A glutamate on a helix of the target, the bacterial P-II family nitrogen regulator, stands out in this site: it accepts hydrogen bonds from both side chain and backbone in the starting nanobody's CDR2 loop.

Target sequence: MASSENPEAAAPAPDTDLWMVVAIIQPFRLDAVTLALEAIGGFGGMTVSDCRGFGRGKVAARLAGGPRDGDRREGTDVVDFKTKTRIDIAVAGRDQADLVVETVARAAHTGRLGDGKIFLFPLARAVRVRTSEEDERAL

Starting nanobody: EVQLVESGGGVVQPGGSLRLSCVASRILVSERLMAWYRQTPGNQRDWLATISIRGYTGYADSVKGRFTVSRDNAKNTVYLQMNSLRPEDTALYYCRDVFDGYWGQGTLVTVSS

The two are predicted to dock like this:
């Protein structure tokens, strides 16, 4: 089975314990998410982006060939992307990452379609551009 | 009226331990994101520890390894176990319901020789 016998090629430990939380949420929930994250501390900051997306239901309806109600467009169907907000949060420690995920989920929740999704990715490496600090120190 | 009542503060020598309690009324701690903060005179309240609805915990670097947040849902109480206390841990300690913004009145911890 696999061996870690080569120190020069040492793979990142499977538990670098660095995580990226990516949340795609409704824009009007950003303030609530920001306040909740400030209230738990323990993260170095977040990056916010504007984006657009559409869900499986809208894709399926469009691929089935139905025009949108009241909008007849000759020759093409137009997919209406919904405006969303993307938040990226790098976090050291799996426990802290799970806390961040639950906090964002609770703060962004409305119970309606379009509340969004949160993804948690392991990070192999982090580097702070200004100082060259790496990994946890980069966060 | 939501109330959070902290207790368990007192005077302790460096290296000692205390357990703080936060008893909630009119909310269930099992359904809330609950946190501990502390404040020294002239400073803002500093976050220390959080316990989530699912039981995930997070800690400020200054207390990680020394403090443990937990809860007892049957008693509707959140705890902060503080070990290896230092003089810089002297502060007024608060619990908070993070999403609704409720604060307790605080309990004083003094760590001195």
């Amino acid at each position: 089975m696999a061996s870690s016998e080569n120190p020069e090629a040492a793979a990142p430990a499977p538990d670098t314990d660095l995580w990226m939380v990516v949340a795609i949420i409704q824009p009007f929930r950003l303030d609530a998410v920001t306040l909740a994250l400030e209230a738990i501390g323990g993260f170095g900051g977040m990056t916010v982006s504007d984006c657009r997306g559409f869900g499986r239901g809208k894709v399926a309806a469009r691929l089935a060939g139905g025009p949108r109600d009241g909008d007849r467009r000759e020759g093409t169907d137009v997919v209406d992307f919904k405006t969303k907000t993307r938040i990226d949060i790098a976090v050291a420690g799996r426990d802290q990452a799970d806390l961040v995920v639950e906090t964002v989920a609770r703060a962004a929740h409305t119970g309606r379609l379009g509340d969004g999704k949160i993804f948690l990715f392991p990070l192999a490496r982090a580097v702070r551009v200004r100082t060259s600090e790496e990994d946890e120190r980069a966060l | 009226e939501v109330q959070l009542v902290e207790s368990g503060g007192g005077v302790v020598q460096p290296g000692g331990s205390l357990r703080l309690s936060c008893v909630a009324s009119r909310i269930l701690v099992s359904e809330r994101l609950m946190a501990w903060y502390r404040q020294t005179p002239g400073n803002q309240r500093d976050w220390l520890a959080t316990i989530s609805i699912r039981g995930y915990t997070g800690y400020a670097d200054s207390v990680k390894g020394r403090f443990t947040v937990s809860r007892d849902n049957a008693k509707n109480t959140v705890y902060l176990q503080m070990n290896s206390l230092r003089p810089e841990d002297t502060a007024l300690y608060y619990c908070r319901d993070v999403f609704d913004g409720y604060w307790g009145q605080g309990t004083l911890v003094t760590v001195s020789s």

That glutamate is Glu102. Its helix also carries Asp95, Gln96, Asp98, Leu99, Thr103 and Arg106, while target residues Ala36 and Ala39 through Gly42 complete the site. Numbering is sequential along each chain and follows no antibody scheme. All structures and effects on binding described here are computed rather than measured. Each mutant is made from, and compared with, the baseline, meaning the best design so far.

## Mutant 1: Ser52→Leu

Q: What happens with Ser52→Leu in the binder's CDR2?

A: It is strongly disfavored by the calculation. Ser52 rests against target Glu102 and hydrogen bonds to it. Leucine cannot form that bond and probably needs more room, although the mutant cannot be placed reliably enough to inspect its contacts.

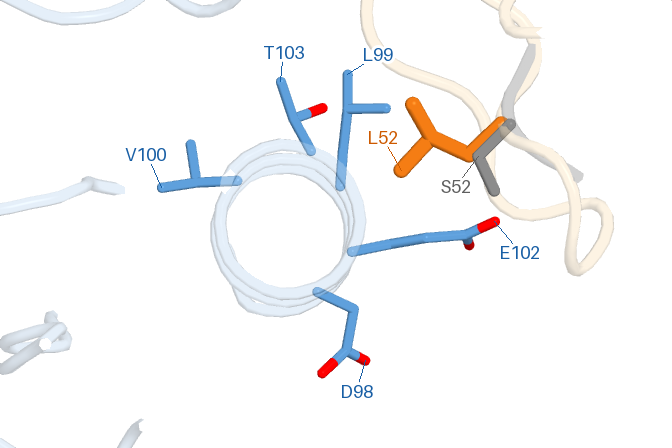
Ser52→Leu overlaid on the baseline pose, with the old side chain gray, the new one orange and target residues, including Leu99 and Glu102, blue. Each close-up shows one of several predicted models, with close polar atoms joined by dashes; a bond that most other predictions lack is treated as absent in the text.

## Mutant 2: Arg54→Lys

Q: Does Arg54→Lys, which keeps a positive charge in CDR2, make a difference?

A: It ranks better and becomes the baseline. Both residues lie against target Glu102 and bond to it through their backbone. Elsewhere, binder Val98 gains contact with target Ile40, but the unchanged contacts at position 54 do not explain the gain.

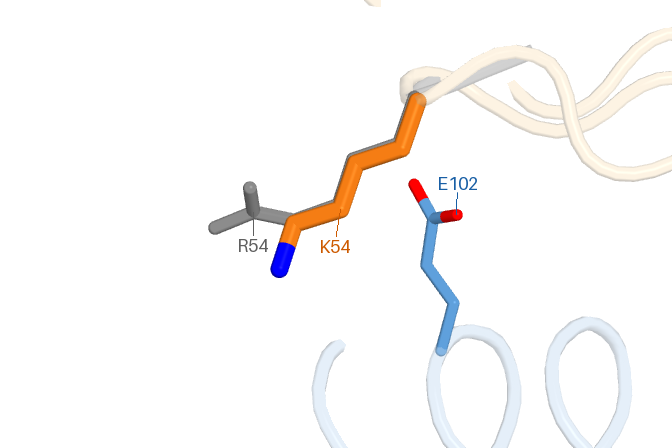
Arg54→Lys beside target Glu102.

## Mutant 3: Gly58→Glu

Q: How does Gly58→Glu in CDR2 fare?

A: It is predicted to impair binding severely. Gly58 only grazes target Gln96 and Leu99, and the mutant has no dependable binding geometry. An acidic side chain may be poorly suited to a spot near target Asp95.

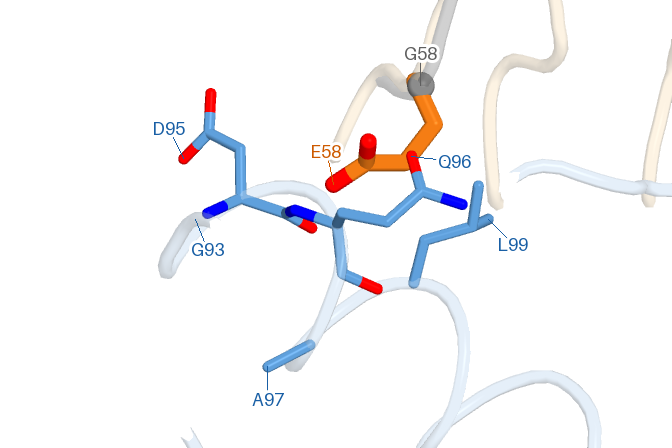
Gly58→Glu overlaid on the baseline pose, near target Asp95, Gln96 and Leu99.

## Mutant 4: Ser52→Phe

Q: What does an aromatic ring in CDR2, through Ser52→Phe, do?

A: The mutant ranks far worse. The hydroxyl that bonds to target Glu102 is gone, and the nanobody's placement becomes uncertain. As with leucine, a bulky hydrophobic group seems a poor match for this polar position.

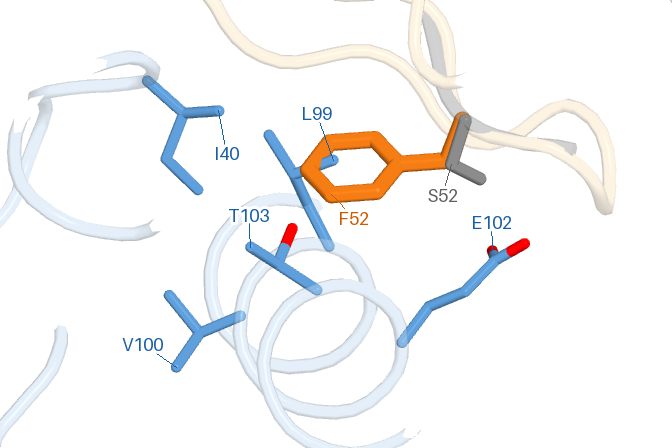
Ser52→Phe superimposed on the baseline pose, with target Leu99, Glu102 and Thr103.

## Mutant 5: Lys54→His

Q: How does the calculation treat Lys54→His in CDR2?

A: It is disfavored. Histidine keeps lysine's backbone bond and packing with target Glu102 and even adds a side-chain hydrogen bond to it, while binder Val98 loses contact with target Ile40. An extra hydrogen bond does not guarantee a better overall prediction.

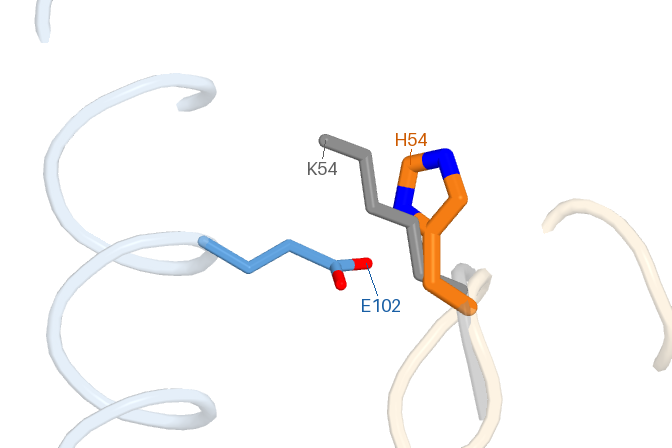
Lys54→His next to target Glu102.

## Mutant 6: Lys54→Val

Q: What is the effect of Lys54→Val at the same position?

A: It underperforms badly in silico. Valine hardly reaches target Glu102, losing both the packing and the backbone bond. A short side chain that branches near the backbone may disturb a loop shape that arginine, lysine and histidine can all support.

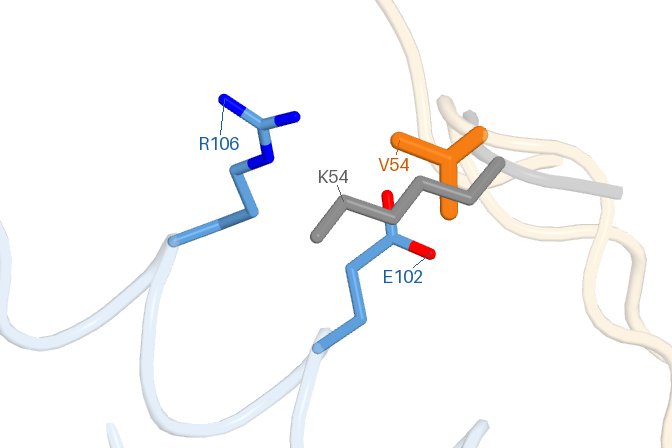
Lys54→Val with target Glu102 and Arg106.

## Mutant 7: Ile53→Pro

Q: What follows from Ile53→Pro in CDR2?

A: It is predicted to be beneficial, and joins Lys54 in the baseline. Proline has no backbone NH, so it gives up isoleucine's bond to target Glu102, but it still leans on target Arg106. Binder Phe99 also loses contact with target Thr103. These losses cannot explain the gain; possibly proline holds the loop in a suitable shape.

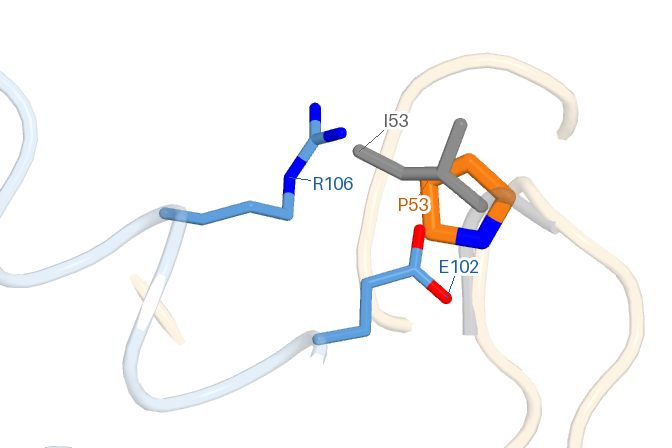
Ile53→Pro beside target Glu102 and Arg106.

## Mutant 8: Arg32→Tyr

Q: How does Arg32→Tyr in CDR1 compare with the baseline?

A: It ranks worse. In the starting design, binder Arg32 lies near the similarly charged target Arg106, but in this comparison neither arginine nor tyrosine makes a persistent contact with the target. The contacts leave this result unexplained.

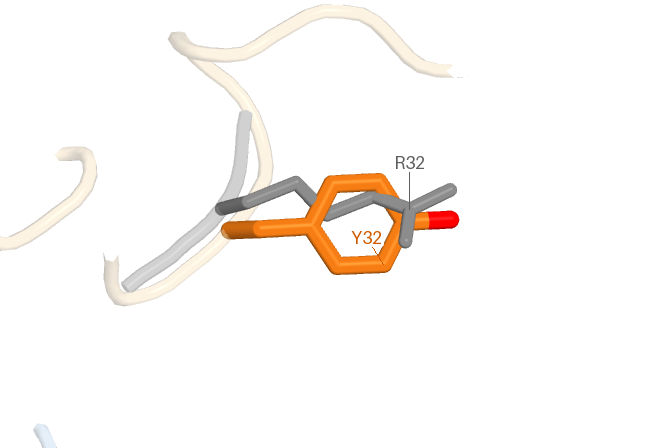
Arg32→Tyr, with no target residue near enough to be drawn.

## Mutant 9: Phe99→Tyr

Q: What does adding a hydroxyl in CDR3, through Phe99→Tyr, change?

A: It is predicted to be highly deleterious. Binder Phe99 touches target Ala36, Arg106 and Ala107, whereas tyrosine keeps only Ala36. New contacts from binder Pro53 to target Glu102 and from binder Val98 to target Ala39 do not compensate. The hydroxyl may be hard to bury here, forcing the ring to shift.

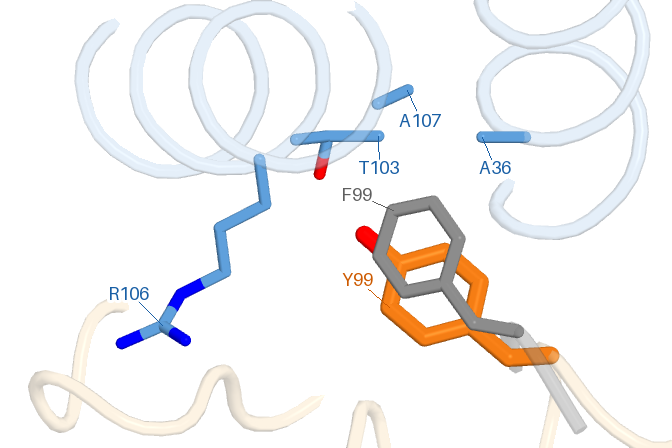
Phe99→Tyr among target Ala36, Thr103, Arg106 and Ala107.

## Mutant 10: Ser52→Arg

Q: What happens when Ser52→Arg brings a positive charge near target Glu102?

A: The calculation strongly disfavors it. A salt bridge is conceivable, but serine's hydrogen bond is removed and no trustworthy pose emerges. With the CDR2 backbone so close to the glutamate, there is probably too little space for arginine.

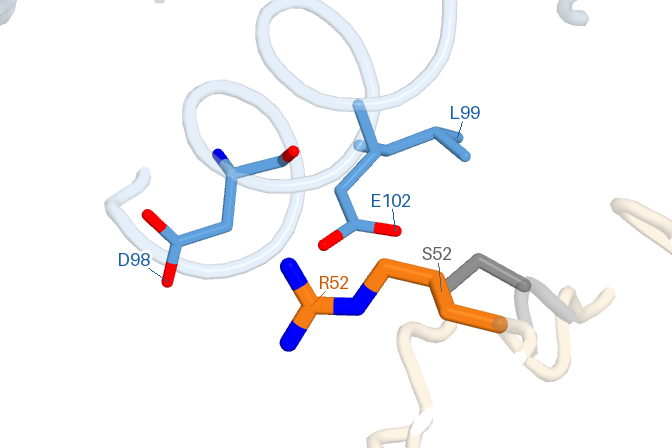
Ser52→Arg with target Asp98, Leu99 and Glu102.

## Mutant 11: Ser52→Lys

Q: And how does Ser52→Lys, with a slimmer positive side chain, fare?

A: It also ranks far worse, and its placement is equally doubtful. Hydrophobic and basic replacements alike are larger than serine and lack its hydroxyl, which suggests that target Glu102 is best met here by a small hydrogen-bond donor.

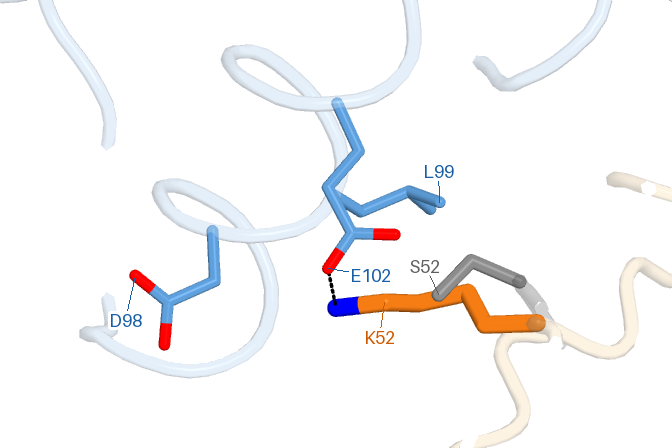
Ser52→Lys near target Asp98, Leu99 and Glu102.

## Mutant 12: Gly58→Tyr

Q: What is the result of Gly58→Tyr in CDR2?

A: It underperforms in silico by a wide margin. Glycine's glancing approach to target Gln96 and Leu99 gives way to a complex too uncertain to interpret. A rigid ring may be unable to fit the space available.

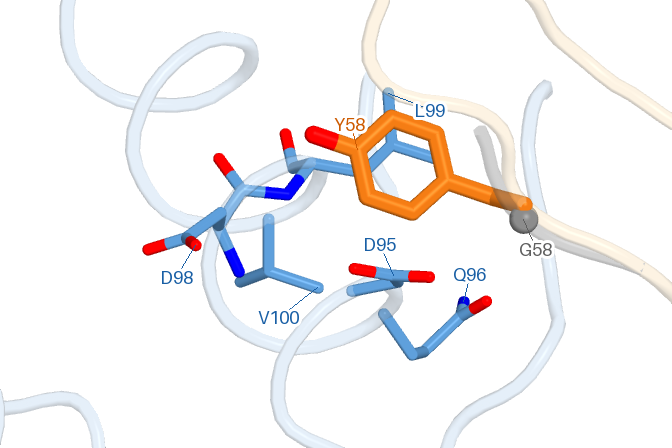
Gly58→Tyr overlaid on the baseline pose, near target Asp95, Gln96 and Leu99.

## Mutant 13: Tyr56→Leu

Q: How does Tyr56→Leu, an aromatic-to-aliphatic substitution in CDR2, affect the design?

A: It is predicted to impair binding. Tyr56 lies across target Asp98, Leu99 and Glu102. Leucine still meets the acidic residues but loses Leu99, so it appears to cover this helix less well than the ring does.

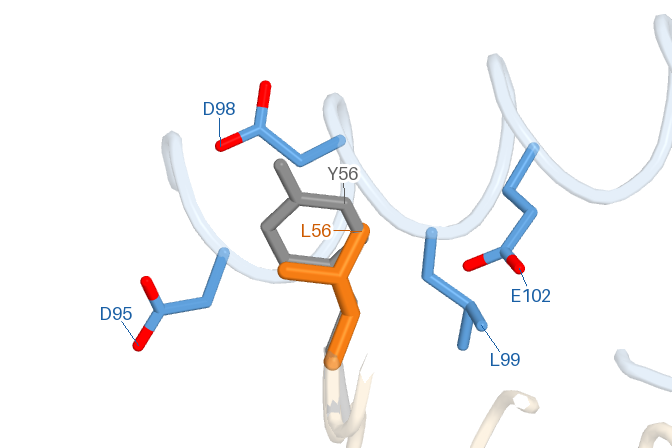
Tyr56→Leu with target Asp95, Asp98, Leu99 and Glu102.

## Mutant 14: Tyr56→Ser

Q: What about Tyr56→Ser, which offers a hydroxyl on a short side chain?

A: It ranks worse than the baseline. Serine stays in touch with target Asp98 and Leu99 but loses Glu102. Leucine and serine each give up a different part of the patch, suggesting that tyrosine's breadth matters.

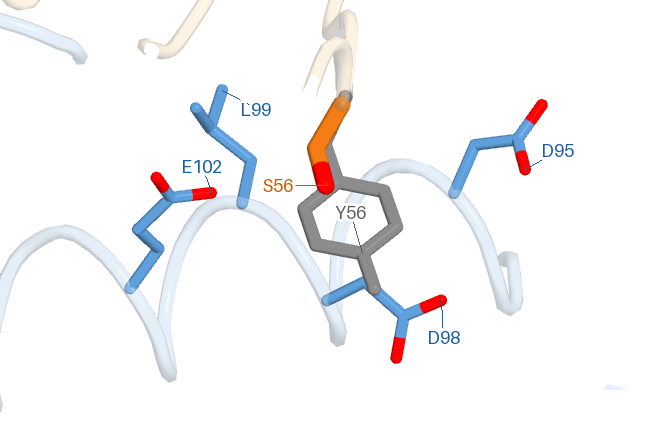
Tyr56→Ser beside target Asp95, Asp98, Leu99 and Glu102.

## Mutant 15: Leu33→Phe

Q: What does Leu33→Phe in CDR1 do?

A: It outperforms the baseline in silico and is carried forward with Pro53 and Lys54. Leucine touches target Thr103 and Arg106; phenylalanine keeps these and extends to Ile40, Leu99 and Glu102, plausibly filling space between the target's helices.

Neighboring contacts shift too. Binder Thr50 gains a hydrogen bond to the target Ile40 backbone, binder Val98 moves from target Ile40 to Ala39, and binder Phe99 also reaches Ala39. Binder Tyr37 loses its bond to the Ala39 backbone, and binder Ser52 stops packing against Glu102 while keeping its hydrogen bond.

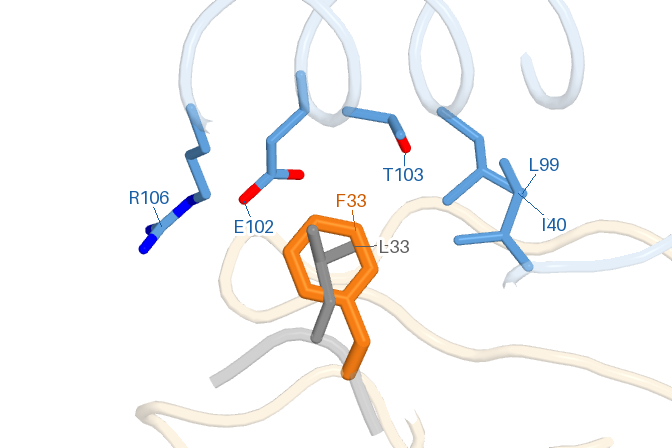
Leu33→Phe among target Ile40, Leu99, Glu102, Thr103 and Arg106.

## Mutant 16: Gly58→Arg

Q: How does Gly58→Arg in CDR2 fare?

A: It is predicted to be roughly neutral, so glycine stays. Where glycine only brushes the surface, arginine bonds to target Gln96 and the backbones of Ile40 and Gly42, and lies against Phe43, Gln96 and Leu99. Binder Tyr37, Tyr56 and Thr57 gain hydrogen bonds to target Ala39, Asp98 and Gln96, respectively.

However, binder Phe33 loses target Ile40 and Leu99, and binder Trp47 loses its bond to the Ile40 backbone. A flexible hydrogen-bond donor may fit where glutamate and tyrosine, tried on earlier baselines, do not, but its gains and losses appear to cancel.

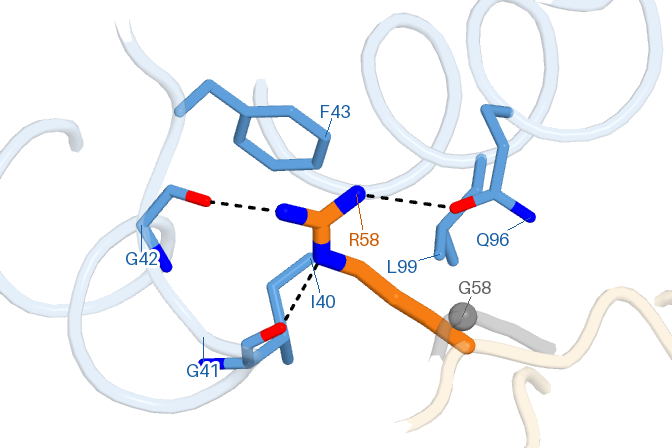
Gly58→Arg with target Ile40, Gly42, Phe43, Gln96 and Leu99.

## Mutant 17: Tyr56→Trp

Q: What is the effect of a larger ring in CDR2, through Tyr56→Trp?

A: The mutant ranks about level with the baseline, and tyrosine is kept. In this background, either ring rests on target Asp98 and Leu99. That fits a preference for a broad aromatic side chain, with no evident reward for extra size.

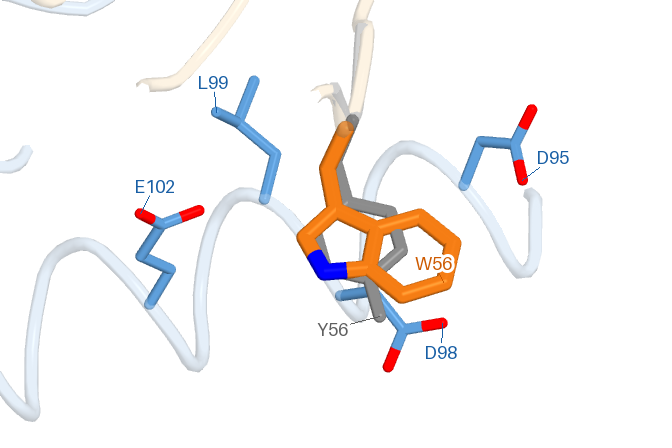
Tyr56→Trp near target Asp95, Asp98, Leu99 and Glu102.

## Mutant 18: Thr50→Ser

Q: What happens when Thr50→Ser removes a methyl group from CDR2?

A: It is disfavored by the calculation. Serine preserves the hydrogen bond to the target Ile40 backbone but loses contact with target Leu99, which the methyl probably supplies. Binder Phe33, Pro53 and Phe99 also lose target Ile40, Arg106 and Ala39, respectively. Phe99 gains target Arg106 and Ala107, and binder Tyr37 regains its bond to the Ala39 backbone, without making up the difference.

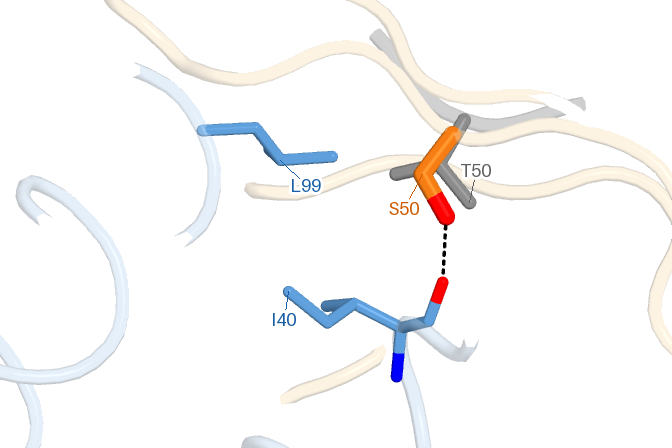
Thr50→Ser beside target Ile40 and Leu99.

## What the predictions favor

The best design carries Leu33→Phe + Ile53→Pro + Arg54→Lys. It ranks far better than the starting nanobody, and its interface is modelled with confidence.

Final nanobody: EVQLVESGGGVVQPGGSLRLSCVASRILVSERFMAWYRQTPGNQRDWLATISPKGYTGYADSVKGRFTVSRDNAKNTVYLQMNSLRPEDTALYYCRDVFDGYWGQGTLVTVSS

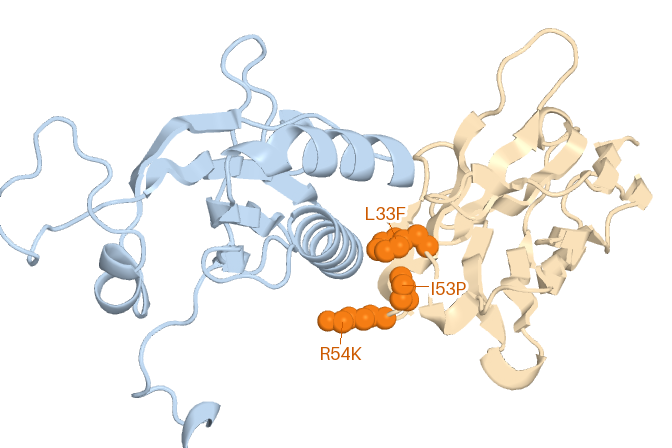
The whole final complex, with the target pale blue, the binder pale orange and the side chains that differ from the start as orange spheres.

Around target Glu102, the predictions favor a closely fitted CDR2 loop. Binder Ser52 supplies a small hydroxyl, and Lys54 supplies a backbone hydrogen bond and packing, ranking above arginine, histidine and especially valine. Between them, proline is preferred to isoleucine against target Arg106.

Across the rest of the site, they favor well-matched nonpolar surfaces. Binder Phe33 spans from target Ile40 to the Glu102 helix, an aromatic residue at binder position 56 covers target Asp98 and Leu99, and binder Thr50 combines a bond to the Ile40 backbone with packing against Leu99. Binder Phe99 finishes against target Ala36, Ala39 and Ile40. Binder Trp47, Thr57 and Val98 also contact the target, but no mutant tests them.

The predictions argue most strongly against large side chains at binder position 52, valine at 54, glutamate or tyrosine at 58, and tyrosine at 99. They also discourage shrinking Thr50 or Tyr56 and replacing Arg32 with tyrosine. Added hydrogen bonds alone bring no assured gain, so judge each substitution by what it displaces as well as by what it adds.